# A minibinder at the strands of a DUF6527 family protein

## The starting design

We began with an 80-residue minibinder set against a DUF6527 family protein from an unclassified Paenibacillus. All the structures and binding effects here were computed, and none was measured.

Target: MILHPIEWSAGEKAWRFFCPGCKQFHPIVEGQWQFNGDMERPTFSPSLLVGAGTNEVCHSFIVDGKIQYLSDCFHELAGSTVDMPHSERKGMK

Starting design: MLTLKIKDLGKGRVLFIIEDDDGEIIYKIIVKEKYADEVEKAAKEAVEKYNNTEDETQLILEQLMINGGVKVGYAVEKLN

The two are predicted to dock like this:
Amino acid sequence: MILHPIEWSAGEKAWRFFCPGCKQFHPIVEGQWQFNGDMERPTFSPSLLVGAGTNEVCHSFIVDGKIQYLSDCFHELAGSTVDMPHSERKGMK
Amino acid sequence: MLTLKIKDLGKGRVLFIIEDDDGEIIYKIIVKEKYADEVEKAAKEAVEKYNNTEDETQLILEQLMINGGVKVGYAVEKLN
Repeated sequence: MILHPIEWSAGEKAWRFFCPGCKQFHPIVEGQWQFNGDMERPTFSPSLLVGAGTNEVCHSFIVDGKIQYLSDCFHELAGSTVDMPHSERKGMK
Repeated sequence: MLTLKIKDLGKGRVLFIIEDDDGEIIYKIIVKEKYADEVEKAAKEAVEKYNNTEDETQLILEQLMINGGVKVGYAVEKLN
């Protein structure tokens, strides 16, 4: 699965996906982003900014099942575009 | 049980660590102090929810998210 449904902050519905740059899952909270409804080629708008004000900023666009990393990402995939990986829940499988 | 530790690093930086009973670090992040109160609130809620769950669970502490609205949160997921 590319997108995994989760409960965010004890009640909000969200999706999570595996970010190869951060090597961690990121949440996308339902209702705060527009979602095209395509589970195989997700598009969310606007951009996703994770970890603002931390030492691990990850800034991206999620378009047609791809992660388009902006140059301000803290990791080595900054400025590149990759396919969203298929992952098991919690990245364990 | 998870334990939250908070350390002021100086220079406007705060370190957040979540450890398990064996001392393994489950989550670690350095946050600018202007966001530290919000991160602390979310981290405490996550740890408390995990520690109060009666069934076997796994904490999936996703990276705390701060977007244009400075929102911080967590996920706790049951294993079964």

The binder lay against the target through strands 3, 4 and 5. Its Ile30 and Lys32 paired backbones with the target's Asn55 and Gly53, and its Tyr74 did the same with target Ser9. Binder Glu62 formed a salt bridge with target Arg16, and binder Glu77 with target Arg16 and Arg89. Each mutant was built on the best design so far, the working design, and compared with it.

## Strand 5

The first mutant, Y74T, was flagged for lower predicted affinity. Tyr74 had rested against target Ser9 as well as hydrogen bonding to it. With threonine, no reliable placement emerged. The short, branched side chain may have been a poor substitute for the ring, but there were no contacts to confirm that.

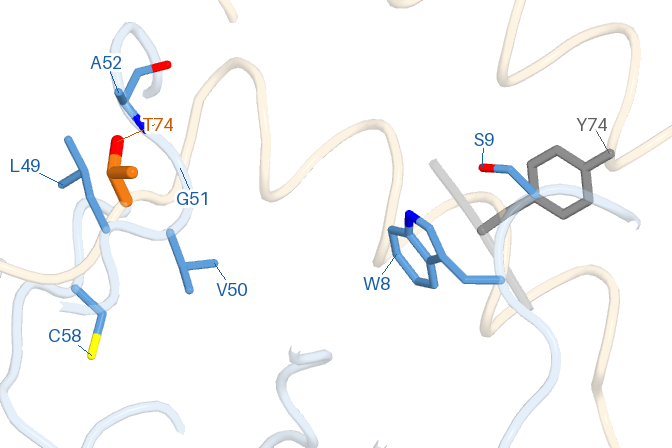
Y74T is laid onto the earlier pose near target Trp8 and Ser9, with the old side chain gray, the new one orange and target residues blue. Each close-up shows one of several predicted models, with close polar atoms joined by dashes; a bond that most other predictions lack is treated as absent in the text.

Relative to the working design, G69R greatly strengthened the predicted association, and we carried it forward. Neither glycine nor arginine held a steady target contact, yet the binder shifted. Its Ile60 reached target Trp8, while Glu62 left its Arg16 salt bridge and took over from Met65 against target Pro27 and Val50. The effect seemed indirect, perhaps because replacing a flexible glycine changed how the strands settled.

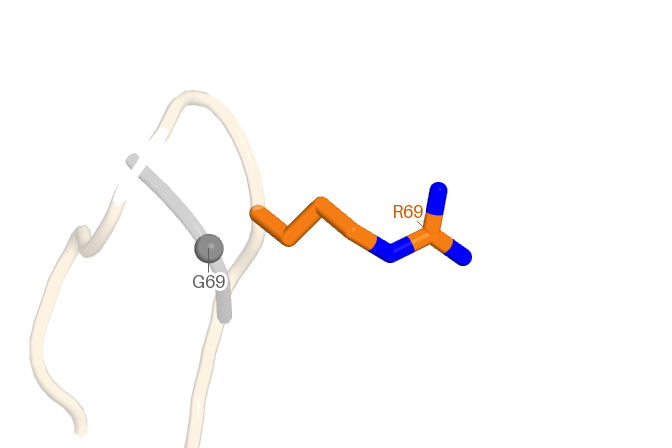
G69R is shown with no target residue close enough to draw.

## Strands 3 and 4, and the tail

By the model's reckoning, K32S+N80W was a weaker binder than the working design. Ser32 kept the backbone bond to target Gly53 but lost the packing that lysine had supplied. At the binder's tail, Trp80 only grazed target Arg89 and Lys90, so its bulk apparently bought little. Either swap could have been responsible.

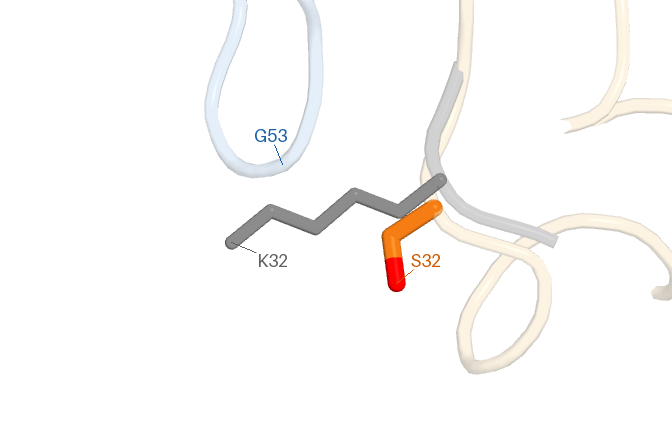
K32S is shown beside target Gly53.

I29V+E62Q+Q63P was predicted to enhance affinity and became the working design. Val29 kept isoleucine's contacts with target Thr54 and Glu56. Gln62 stayed against target Pro27 and Val50, let go of Trp8 and added a hydrogen bond to the Gly51 backbone. Pro63 retained the backbone bonds to target Gly51 and Ala52. A neutral amide plausibly suited this nonpolar patch better than a carboxylate, though the three swaps were never separated.

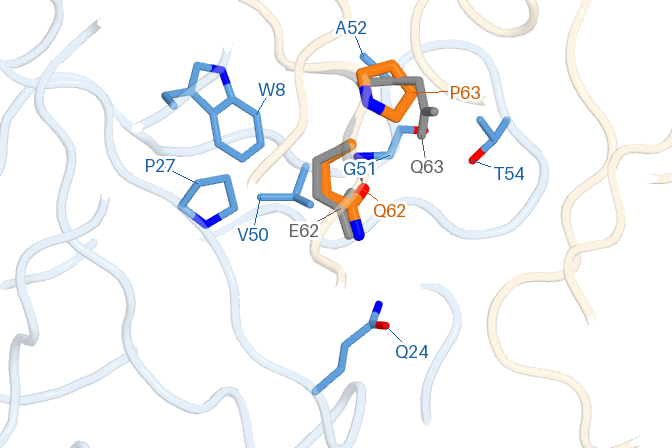
E62Q+Q63P is shown among target Pro27, Val50, Gly51 and Ala52.

Carrying I66V+N67K, the modelled complex appeared far less stable. Locally, little changed: Val66 still lay against target Gln32 and Trp33, and Lys67, like the asparagine, just brushed Gln32. Further along strand 4, however, Gln62 lost its bond to target Gly51 and Pro63 lost its hold on Ala52, suggesting that the strand pairing had loosened.

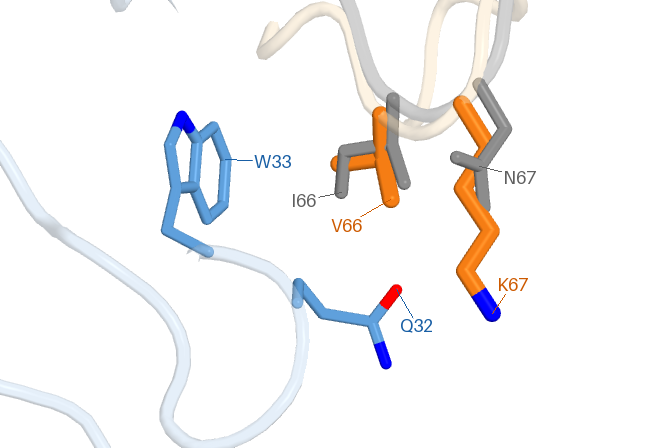
I66V+N67K is shown beside target Gln32 and Trp33.

## Across the three strands

For K32S+T57Q+K71I, predicted affinity went sharply down. Ser32 again gave up packing against target Gly53, while binder positions 57 and 71 had no stable contact before or after. Binder Glu77 regained a salt bridge with target Arg16, but the bond from Gln62 to target Gly51 disappeared.

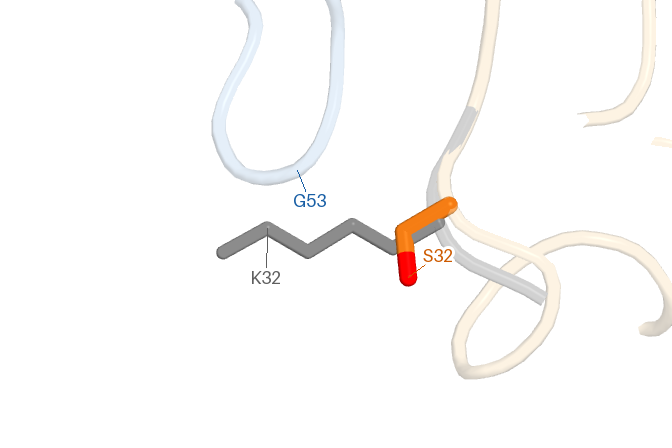
K32S is shown next to target Gly53.

K71I alone greatly weakened the predicted association, so this swap could have accounted for the previous result. Unlike lysine, the isoleucine touched target Gln32. But binder Val29, Ile60 and Gln62 lost their packing on target Glu56, Trp8 and Pro27, respectively, and Gln62 found new hydrogen bonds at target Phe25 and His26. Replacing a charged side chain with a greasy one seemed to have disturbed the wider fit.

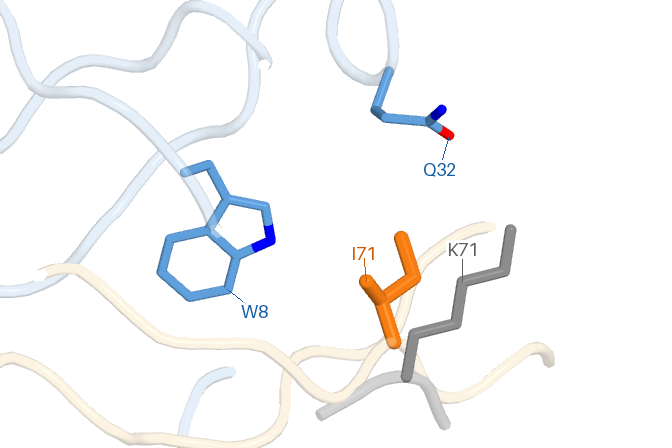
K71I is shown with target Trp8 and Gln32.

The model judged Q62H+Y74F a much weaker binder. His62 turned toward target Phe25 and His26, keeping Pro27 but abandoning Val50 and Gly51. Phe74, lacking tyrosine's hydroxyl, retained only the backbone pairing with target Ser9. The binder moved, and its Ile60 came off target Trp8. Two anchors had changed together, so neither could be blamed alone.

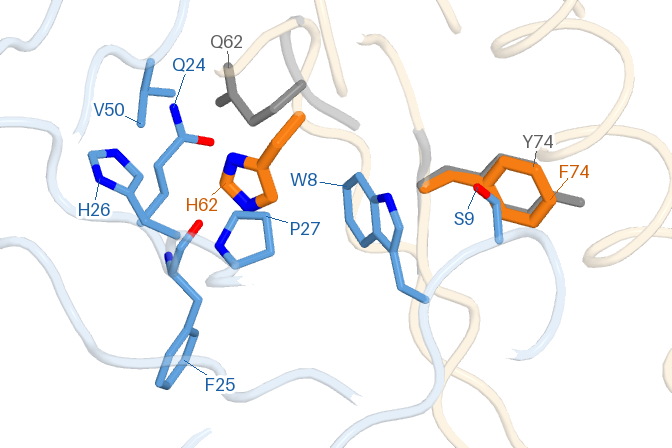
Q62H+Y74F is shown with target Trp8, Ser9, Phe25, His26 and Pro27.

E56Q+G73E+N80A was predicted to lower affinity steeply. Binder position 56 stayed out of contact, and Ala80 lost a faint touch on target Lys90. Where glycine had only skimmed the surface, Glu73 packed against and hydrogen bonded to target Trp8, but it also approached target Glu12. Repulsion between those negative charges may have contributed, as may the loss of Gln62's contacts with target Pro27 and Gly51.

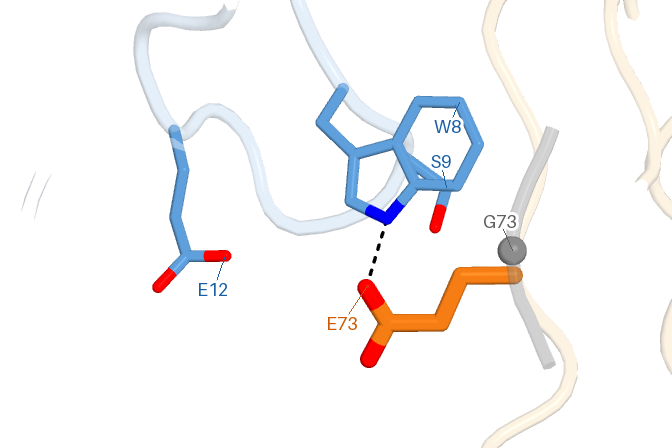
G73E is shown near target Trp8, Ser9 and Glu12.

With T57Q, the modelled complex appeared about as stable as before, and the working design stayed unchanged. Neither polar side chain engaged the target steadily from this position on strand 4, which probably explained the tolerance.

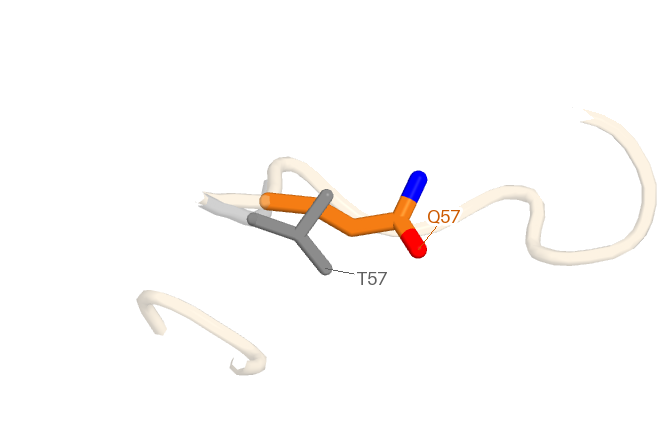
T57Q is shown with no target residue within drawing range.

## The middle of strand 4 and neighbouring strands

For P63A+E77Y, predicted affinity went up, and both swaps were carried forward. Ala63 lost proline's packing but preserved the backbone bonds to target Gly51 and Ala52, and alanine generally fits a strand more easily than proline. On strand 5, Tyr77 gave up the salt bridge to target Arg89, kept Ile6 and added packing against Arg16. An aromatic ring can lie well along an arginine, although the gain could have come from either swap.

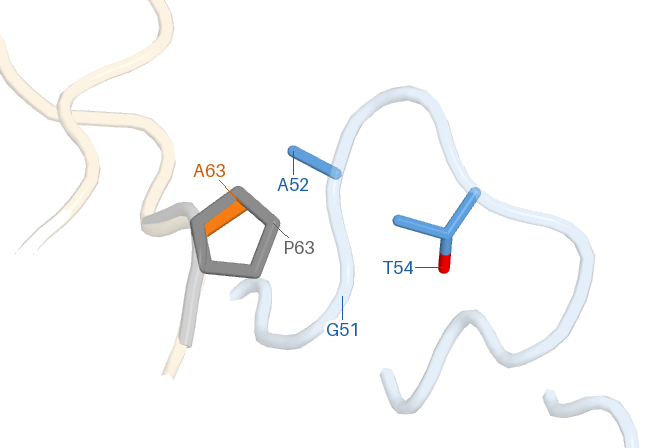
P63A is shown beside target Gly51, Ala52 and Thr54.

Against this new working design, V29Y+L64S+M65A greatly weakened the predicted association. Tyr29 stayed on target Glu56 and added a hydrogen bond to Gln24. However, Ser64 hardly reached target Pro27 and Val50, which leucine had covered, and Ala65 kept target Leu49 but lost methionine's contact with Ala52. Stripping nonpolar bulk from strand 4 was a likely cost.

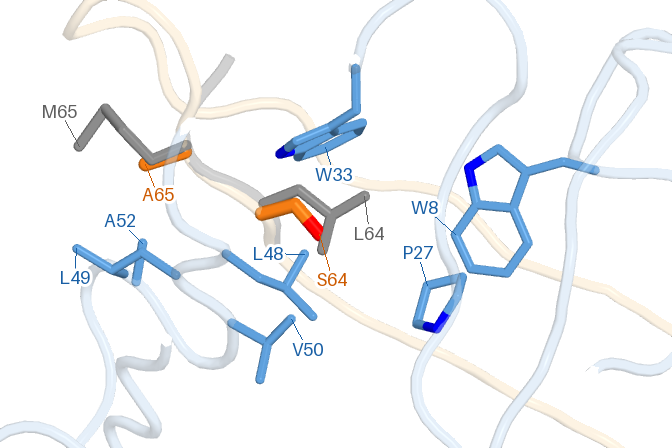
L64S+M65A is shown among target Pro27, Leu49, Val50 and Ala52.

By the model's estimate, Q62G+A63K+L64I bound far more weakly. Gly62 had no side chain to hold target Pro27, Val50 or Gly51. Lys63 packed against target Gly51 and Thr54 but lost the backbone bond to Ala52, and Ile64 left target Pro27 and Val50 for Trp33. The binder shifted, and its Ile60 lost target Trp8 and Pro27, leaving the central patch largely uncovered.

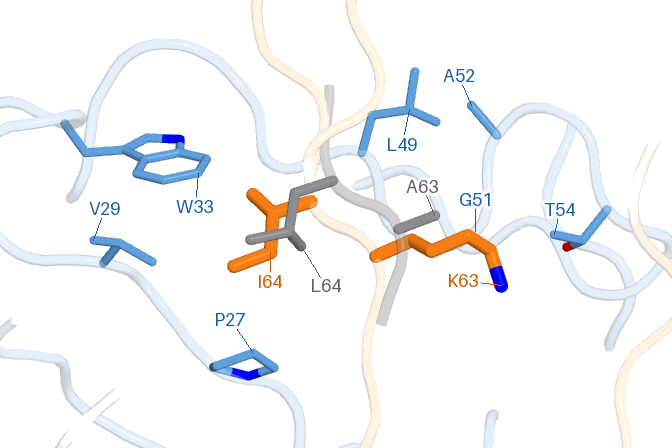
A63K+L64I is shown with target Pro27, Trp33, Gly51, Ala52 and Thr54.

Q62R+A63L was classed as strongly affinity-lowering in the prediction, and the model could not settle on a placement. Gln62 and Ala63 had fitted closely along target Val50, Gly51 and Ala52. A long, charged arginine beside a bulkier leucine may have crowded that pairing.

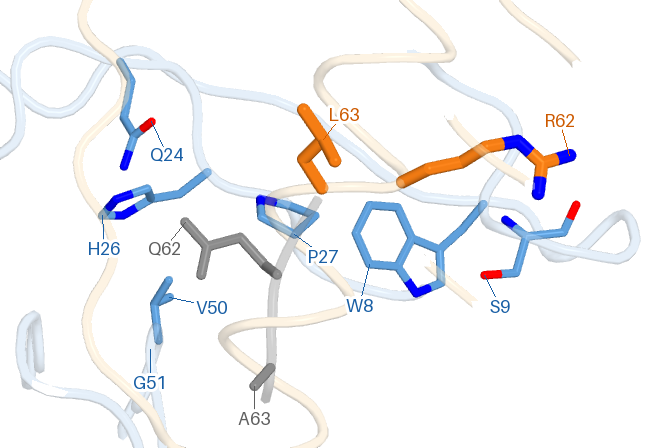
Q62R+A63L is laid onto the earlier pose near target Pro27, Val50 and Gly51.

## The flanks of the interface

Carrying V31I+Y35R+N80V, the predicted complex appeared much less stable, with no dependable pose. Binder Val31 had lightly touched target Gly53 and Thr54, and the tail's Asn80 had brushed target Arg89. Tyr35, on the helix, had rested on target Gly53. Losing a flat ring over that glycine might have mattered, but the cause remained unresolved.

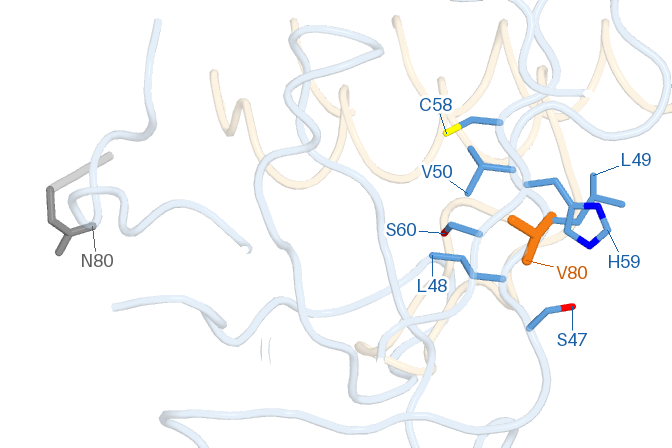
N80V is laid onto the earlier pose near target Leu48, Leu49 and Val50.

For V31I+E56W+A75K, predicted affinity fell sharply, and again the placement was uncertain. Binder Glu56, in a loop, had made no steady contact, whereas Ala75 had sat against target Trp8, where lysine may have been too long. V31I was common to both of these mutants but was never tested alone.

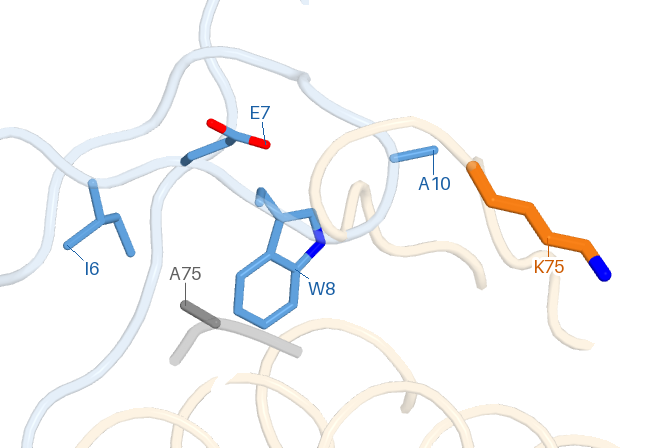
A75K is laid onto the earlier pose near target Ile6, Glu7 and Trp8.

## The whole interface

The best design carried I29V+E62Q+Q63A+G69R+E77Y relative to the start. It was predicted to bind far better, with a confidently modelled interface.

Final design: MLTLKIKDLGKGRVLFIIEDDDGEIIYKVIVKEKYADEVEKAAKEAVEKYNNTEDETQLILQALMINGRVKVGYAVYKLN

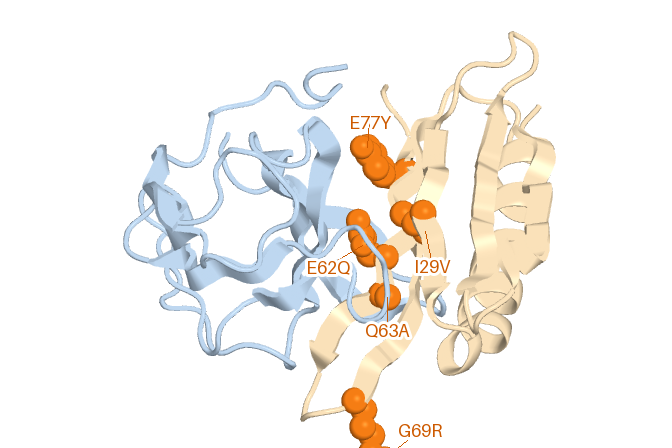
The final complex shows the target in pale blue, the binder in pale orange and the side chains that differ from the start as orange spheres.

What did this target want? The predictions favored backbone pairing, from binder Ile30, Lys32, Ala63, Met65 and Tyr74 to target Asn55, Gly53, Gly51/Ala52, Leu49 and Ser9, respectively. Around that pairing they favored nonpolar cover: binder Ile60 over target Trp8, Phe25 and Pro27, Leu64 over Pro27 and Val50, Met65 over Leu49 and Ala52, and Ile66 against Trp33. The preferred design also had a neutral amide at binder position 62, small side chains at 63 and 75, and tyrosines at 35, 74 and 77.

Single swaps gave the firmest evidence, supporting binder Arg69, Lys71 and Tyr74, even though the first two made no steady target contact. More tentatively, the predictions argued against shrinking the nonpolar residues of strand 4, crowding binder positions 62 and 63, or placing a negative charge near target Glu12. New contacts did not reliably help when the established ones around target Trp8, Pro27 and Gly51 were lost.